Engineer: The surface this nanobody covers is a set of strands bearing aliphatic and aromatic side chains, bordered by loops and a short helix with several charged residues. It belongs to a DUF4176 domain-containing protein from Bacillaceae.

The target sequence is: MQFSKEKLLPNGSIVLLKGGTKKIVIYGRKQLLMVEEPVMYDYIGCFYPEGYIDPDYTFVFNHDAIEEIIFVGFVDEEEEAFVGMLN

The starting nanobody is: DVQLVESGGGLVQAGGSLRVSCAASGRTDSLNTMGWFRQAPGKEREFVAAIILSVGSTYYADSVKGRFTISRDSAKNTVYLQMNSLKPEDTAVYYCAANTVVPLRFSPEFEDLAYWGQGTQVTVSS

A model of the two together, with the target as the first chain:
Amino acid sequence: MQFSKEKLLPNGSIVLLKGGTKKIVIYGRKQLLMVEEPVMYDYIGCFYPEGYIDPDYTFVFNHDAIEEIIFVGFVDEEEEAFVGMLN
Amino acid sequence: DVQLVESGGGLVQAGGSLRVSCAASGRTDSLNTMGWFRQAPGKEREFVAAIILSVGSTYYADSVKGRFTISRDSAKNTVYLQMNSLKPEDTAVYYCAANTVVPLRFSPEFEDLAYWGQGTQVTVSS
């Protein structure tokens, strides 16, 4: 699968972020942060290998925060269709 | 890389005010959150205040709400922490932090995802 600036990584992808040393698991895309004015981010993630624990260990970020893609998650027709609807 | 330099710490009497600054330099274009943590002797580092750079939304720990104000000068890549009505329990090393992420909660667990300054000492005498 070929990834571009505009194509979101699938859930289950593992990345390293700029400024970080711990691997991150992506588990959601196009996540809305409910602040004073709602802001949409490309991804929501948690620490690898722990996975989701609670909001204290979760964060949202955009694709440009990614330093390195370690692993690209599972993709099938359902994923392709879902990502198409997000854009 | 990003470098953070704090300034403005010092000694102040209880009830007084102090303003600390954090200047970010280097490759700052991907930064999304900046803020302040503090650590008193023998205690764990704790969250103080943060600002989401893209929208200007601010967050505060309960212990400082109404007394501290975080603000920014986007032209200088600088954030400020105005500390009013200072108490002896505010004595700590204040650390600037900057992130490419926005955490769902501001906690010390994001130390592995943040750039950090060297810290500036704030001492509040009674």

How does it sit there?

Analyst: Mostly through CDR3, which makes backbone hydrogen bonds to target T21, T58 and V60 and lays side chains across the strands. Numbering is sequential along each chain, not an antibody scheme. Every structure and every effect on binding here is a computed prediction, not a measurement.

Engineer: Take P108->N in the binder's CDR3. The proline has no stable contact with the target. What happens?

Analyst: It brings a large predicted gain and becomes the baseline. N108 has no stable contact either, and binder V55 leaves target V39, so the contacts don't explain the gain. Removing proline's backbone constraint may let the loop settle better.

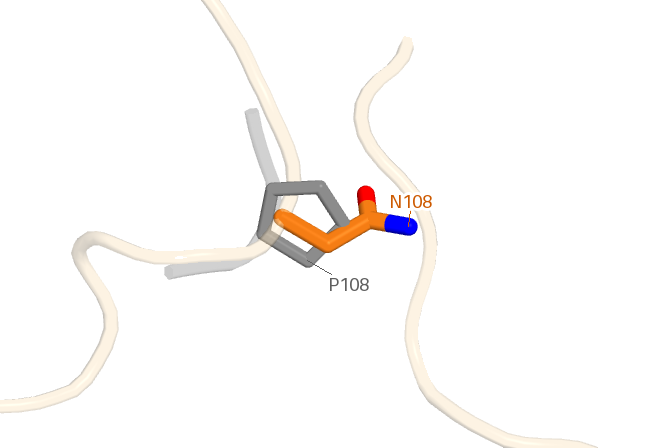
P108->N, with no target residue near enough to draw; close-ups show the old side chain in gray, the new in orange and target residues in blue. The close-ups each come from a single predicted structure, whose polar contacts are dashed; the text counts only contacts that most of the models share.

Engineer: In that baseline, CDR3's F110 rests against target F59. What about F110->R?

Analyst: That is predicted to impair binding. The arginine gives up F59 and hydrogen-bonds to the backbone of target D56. A long, charged side chain may be a poor fit beside this aromatic patch.

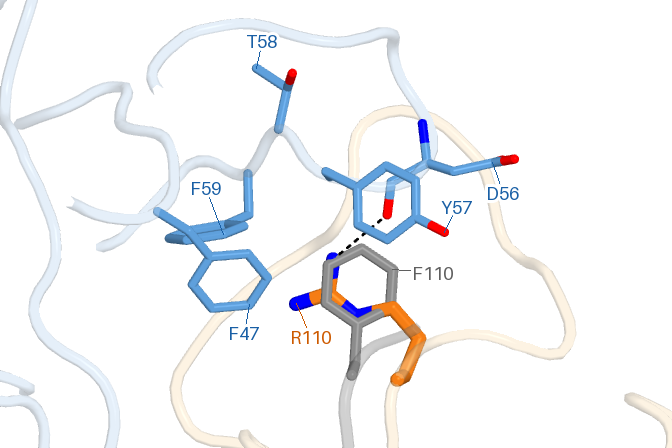
F110->R with target F47, D56, Y57, T58 and F59.

Engineer: Binder V102, also in CDR3, touches target L33 and Y41 and pairs its backbone with V60. How does V102->A fare?

Analyst: The predicted loss is large, and the variant has no reliable pose from which to read contacts. Valine's branched side chain probably fills the space here and favors the extended backbone needed for pairing.

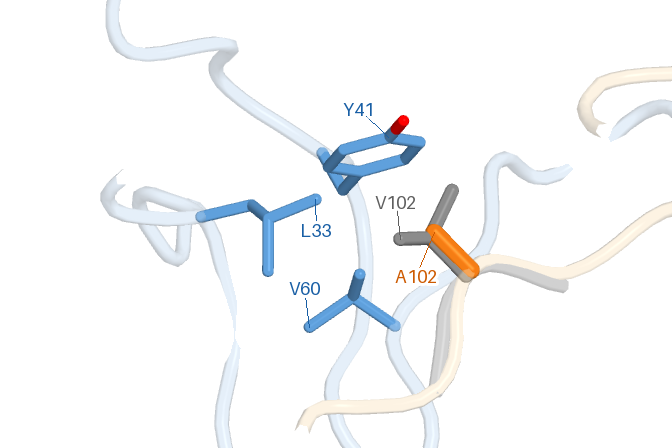
V102->A with target L33, Y41 and V60.

Engineer: At the end of CDR3, Y115 lies against target K18 and G19 and hydrogen-bonds to the G19 backbone. And Y115->T?

Analyst: It is predicted to impair binding greatly. T115 makes no lasting contact; binder T100 picks up target K18, while binder S30 loses target D64. Threonine keeps a hydroxyl but presumably lacks the reach and flat face to cover that loop.

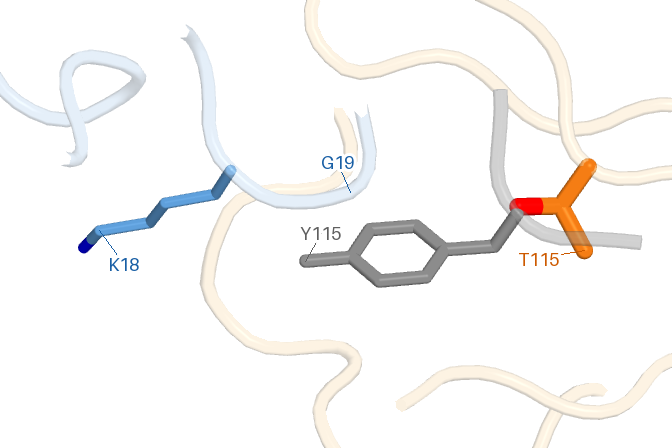
Y115->T with target K18 and G19.

Engineer: Back to binder F110, on target F59. What does F110->H do?

Analyst: Predicted binding is essentially unchanged, so phenylalanine stays. Like arginine, histidine trades F59 for a hydrogen bond to the target's D56 backbone, and binder E109 gains one to target Y57. The F59 contact thus seems replaceable, and a compact ring may fit where arginine does not.

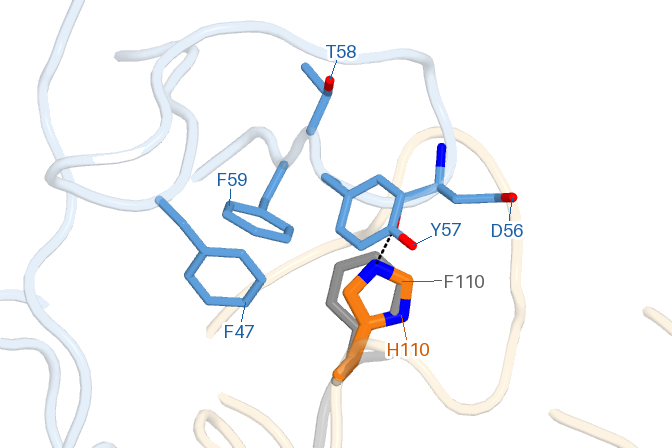
F110->H with target F47, D56, Y57, T58 and F59.

Engineer: CDR3's L104 nestles among target I44, P55, T58 and F59, with a backbone bond to T58. What follows from L104->A?

Analyst: A large predicted loss, with no dependable placement of the binder. The leucine likely acts as a hydrophobic anchor, and a lone methyl group cannot fill its site.

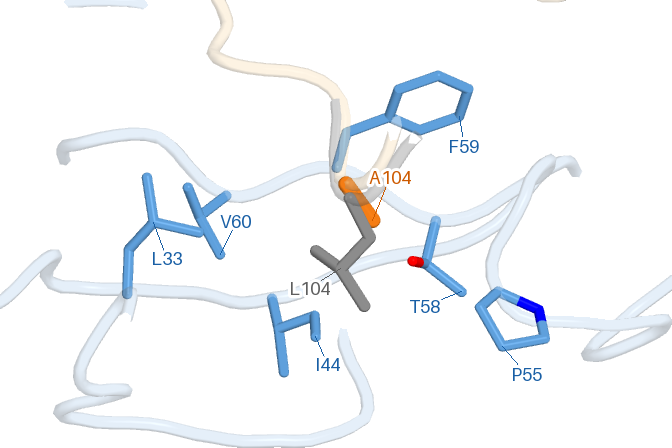
L104->A with target L33, I44, P55, T58, F59 and V60.

Engineer: D112 in CDR3 meets target T21 through a backbone-to-backbone hydrogen bond. How about D112->L?

Analyst: The replacement is predicted to impair binding. Leucine reaches target F47, but the T21 bond disappears. Perhaps its pull toward the hydrophobic surface draws the backbone out of position.

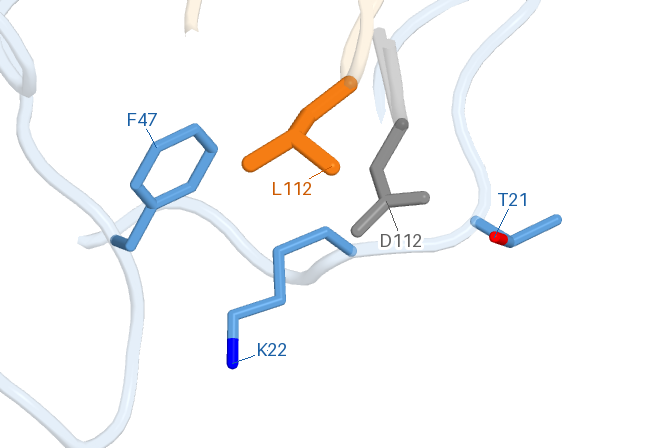
D112->L with target T21, K22 and F47.

Engineer: Consider V102->W, replacing the binder valine that touches target L33 and Y41 and pairs with V60.

Analyst: Here the predicted loss is large, and no trustworthy pose emerges. Tryptophan is probably too bulky to let the backbones meet. Together with alanine, that suggests a site with narrow size limits.

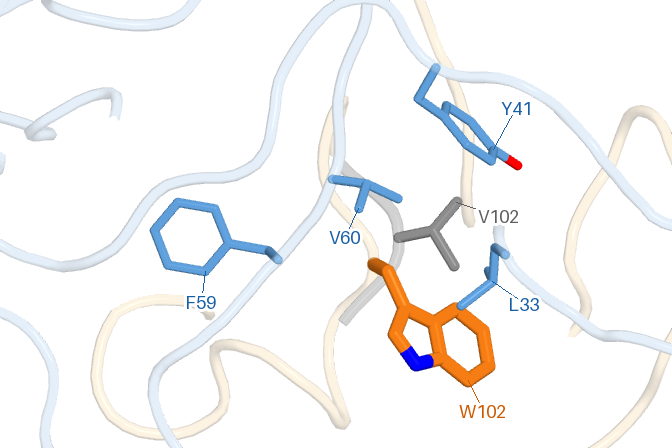
V102->W, laid onto the baseline's pose, with target L33, Y41, F59 and V60.

Engineer: CDR3's R105 forms salt bridges with target D54 and D56 and leans on P55 and D56. What of R105->T?

Analyst: It comes out as a predicted loss. Threonine keeps P55 and hydrogen-bonds to D56, but both salt bridges go. Binder V55, Y59 and F110 gain contacts with target V39, V35 and D56 respectively, apparently too little to replace a positive charge facing this acidic loop.

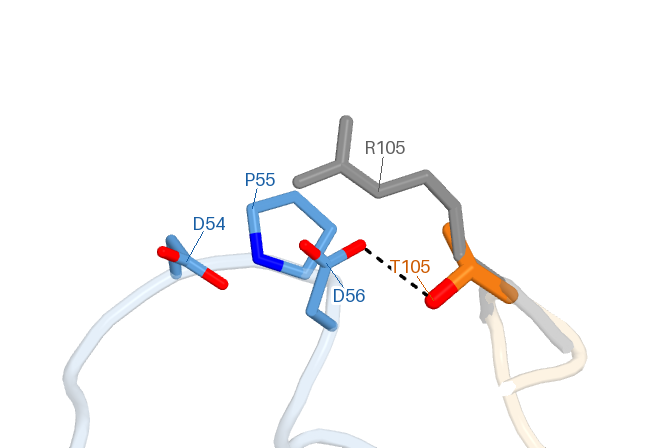
R105->T with target D54, P55 and D56.

Engineer: Nearby, binder S107 only grazes target D56. What does S107->N give?

Analyst: A predicted gain, and this variant is now the baseline. N107 hydrogen-bonds to the D56 backbone, and binder F110 adds contact with target Y57. The amide likely reaches a partner that serine is too short for.

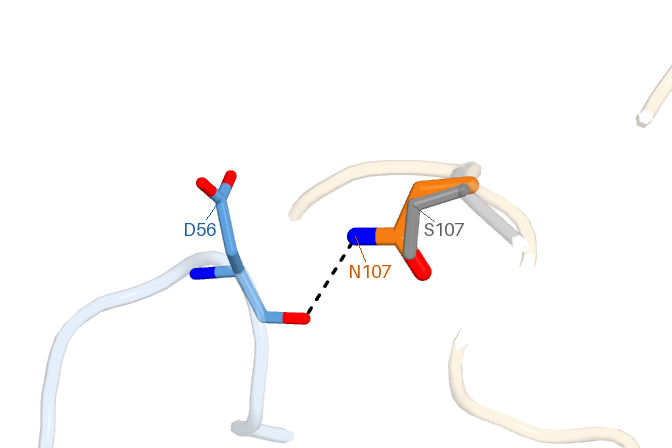
S107->N with target D56.

Engineer: Over in CDR2, S57 sits just within reach of target V35 and E36. How does S57->N compare?

Analyst: It is predicted to impair binding. The asparagine settles against V35, but binder V102 loses target L33. The extra bulk may nudge the binder at the expense of its central packing.

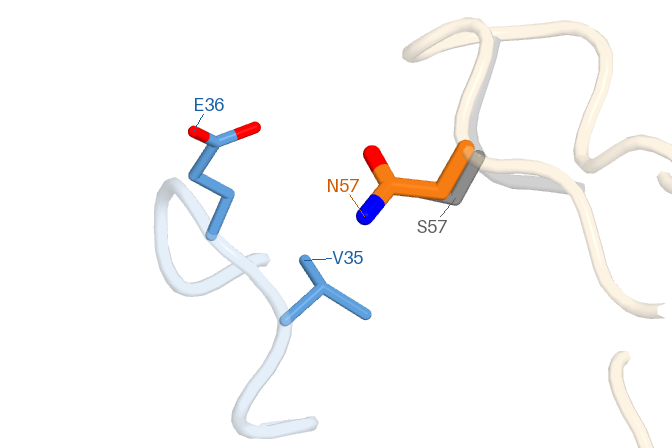
S57->N with target V35 and E36.

Engineer: What about L104->A on the current baseline, where the binder's leucine touches target P55, T58 and F59 and bonds to the T58 backbone?

Analyst: Again the predicted loss is large. This time the T58 backbone bond survives, but the packing vanishes. Binder R105 also loses target P55, and N107 its bond to target D56, suggesting that the leucine holds its neighbors in place.

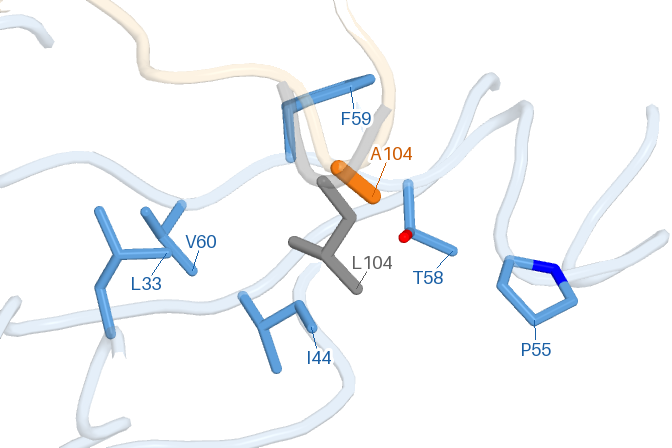
L104->A on the baseline containing N107, with target L33, I44, P55, T58, F59 and V60.

Engineer: Binder N107 has that hydrogen bond to the target's D56 backbone. Suppose we take N107->R.

Analyst: That is predicted to impair binding severely. Arginine lies against D56 and forms a salt bridge with it, but the backbone bond is gone. With binder R105 already serving that aspartate, a second large cation may crowd the site more than it helps.

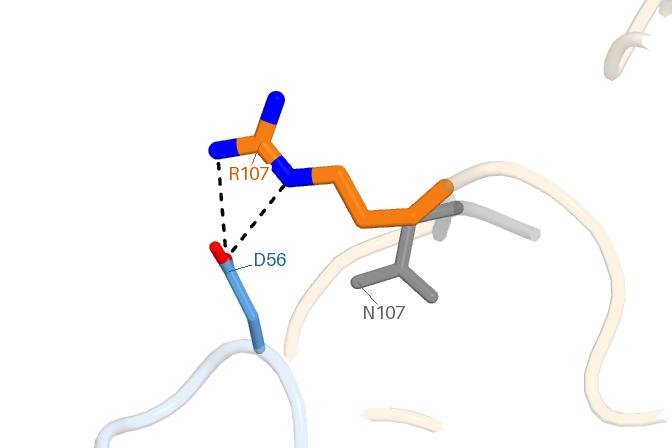
N107->R with target D56.

Engineer: L113 in CDR3 covers target I24, F47 and F59. What is the effect of L113->R?

Analyst: A large predicted loss results. Arginine touches target G20 and F47 but leaves I24 and F59. Binder F110 loses F59 too, and D112 its bond to target T21. Charge probably sits badly on this nonpolar patch and displaces the surrounding loop.

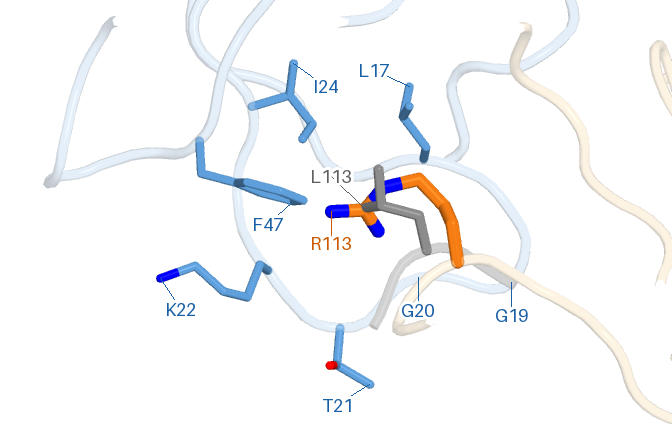
L113->R with target L17, G19, G20, T21, K22, I24 and F47.

Engineer: In CDR1, N32 only brushes target Y41 and N62. What about N32->L?

Analyst: It is predicted to improve binding greatly, and is carried into the baseline. Leucine packs against Y41, whose ring likely suits a nonpolar partner. CDR2 also engages: I52 contacts target V35, and S57 hydrogen-bonds to target E36 and the V35 backbone. Binder R105 loses its packing against target D56.

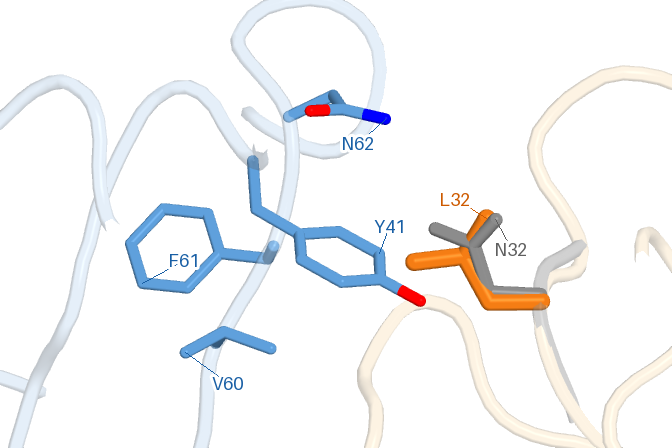
N32->L with target Y41, V60, F61 and N62.

Engineer: And D112->N, where the binder's aspartate has its backbone bond to target T21?

Analyst: There is no appreciable predicted change, so aspartate stays. Asparagine preserves the T21 bond. Set beside leucine, this suggests that a small polar side chain matters here more than the negative charge.

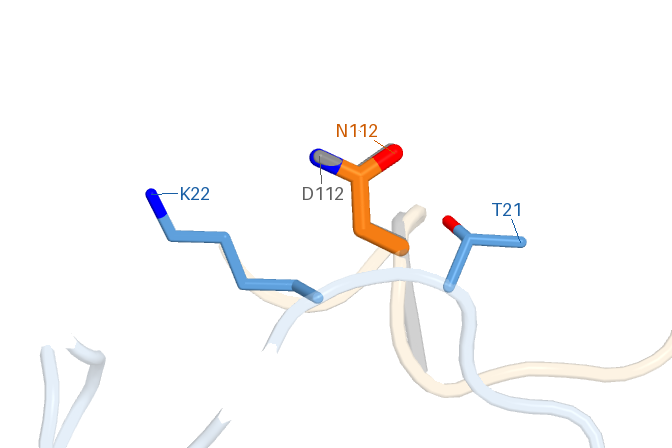
D112->N with target T21 and K22.

Engineer: Which design is best overall?

Analyst: The one combining P108->N, S107->N and N32->L. It shows a large predicted gain over the start, and its interface is modelled with confidence.

Its sequence is: DVQLVESGGGLVQAGGSLRVSCAASGRTDSLLTMGWFRQAPGKEREFVAAIILSVGSTYYADSVKGRFTISRDSAKNTVYLQMNSLKPEDTAVYYCAANTVVPLRFNNEFEDLAYWGQGTQVTVSS

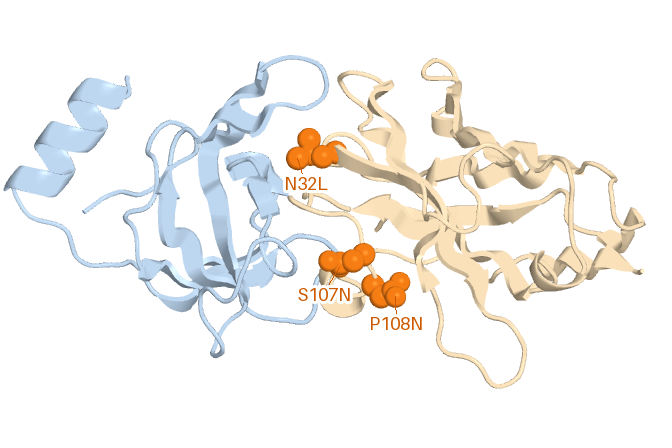
The final complex, with the target in pale blue, the binder in pale orange and the side chains that differ from the start as orange spheres.

Engineer: So what does this target want from a binder?

Analyst: The predictions favor well-fitted nonpolar side chains on its strands: binder V102 and L32 against target Y41, L104 among target L33, I44, P55, T58 and F59, and L113 on target F47 and F59. Backbone bonds from binder V102, L104 and D112 to target V60, T58 and T21 accompany that packing.

Around the rim, they favor binder Y115 over target K18 and G19, and R105 and N107 facing target D56. Elsewhere on the binder, they prefer asparagine to proline at 108 and serine to asparagine at 57, and accept phenylalanine or histidine at 110 and aspartate or asparagine at 112.

They argue against shrinking binder positions 102, 104 or 115, tryptophan at 102, threonine at 105, leucine at 112, and arginine at 107, 110 or 113. Even a new salt bridge can come with a predicted loss when it displaces an existing contact.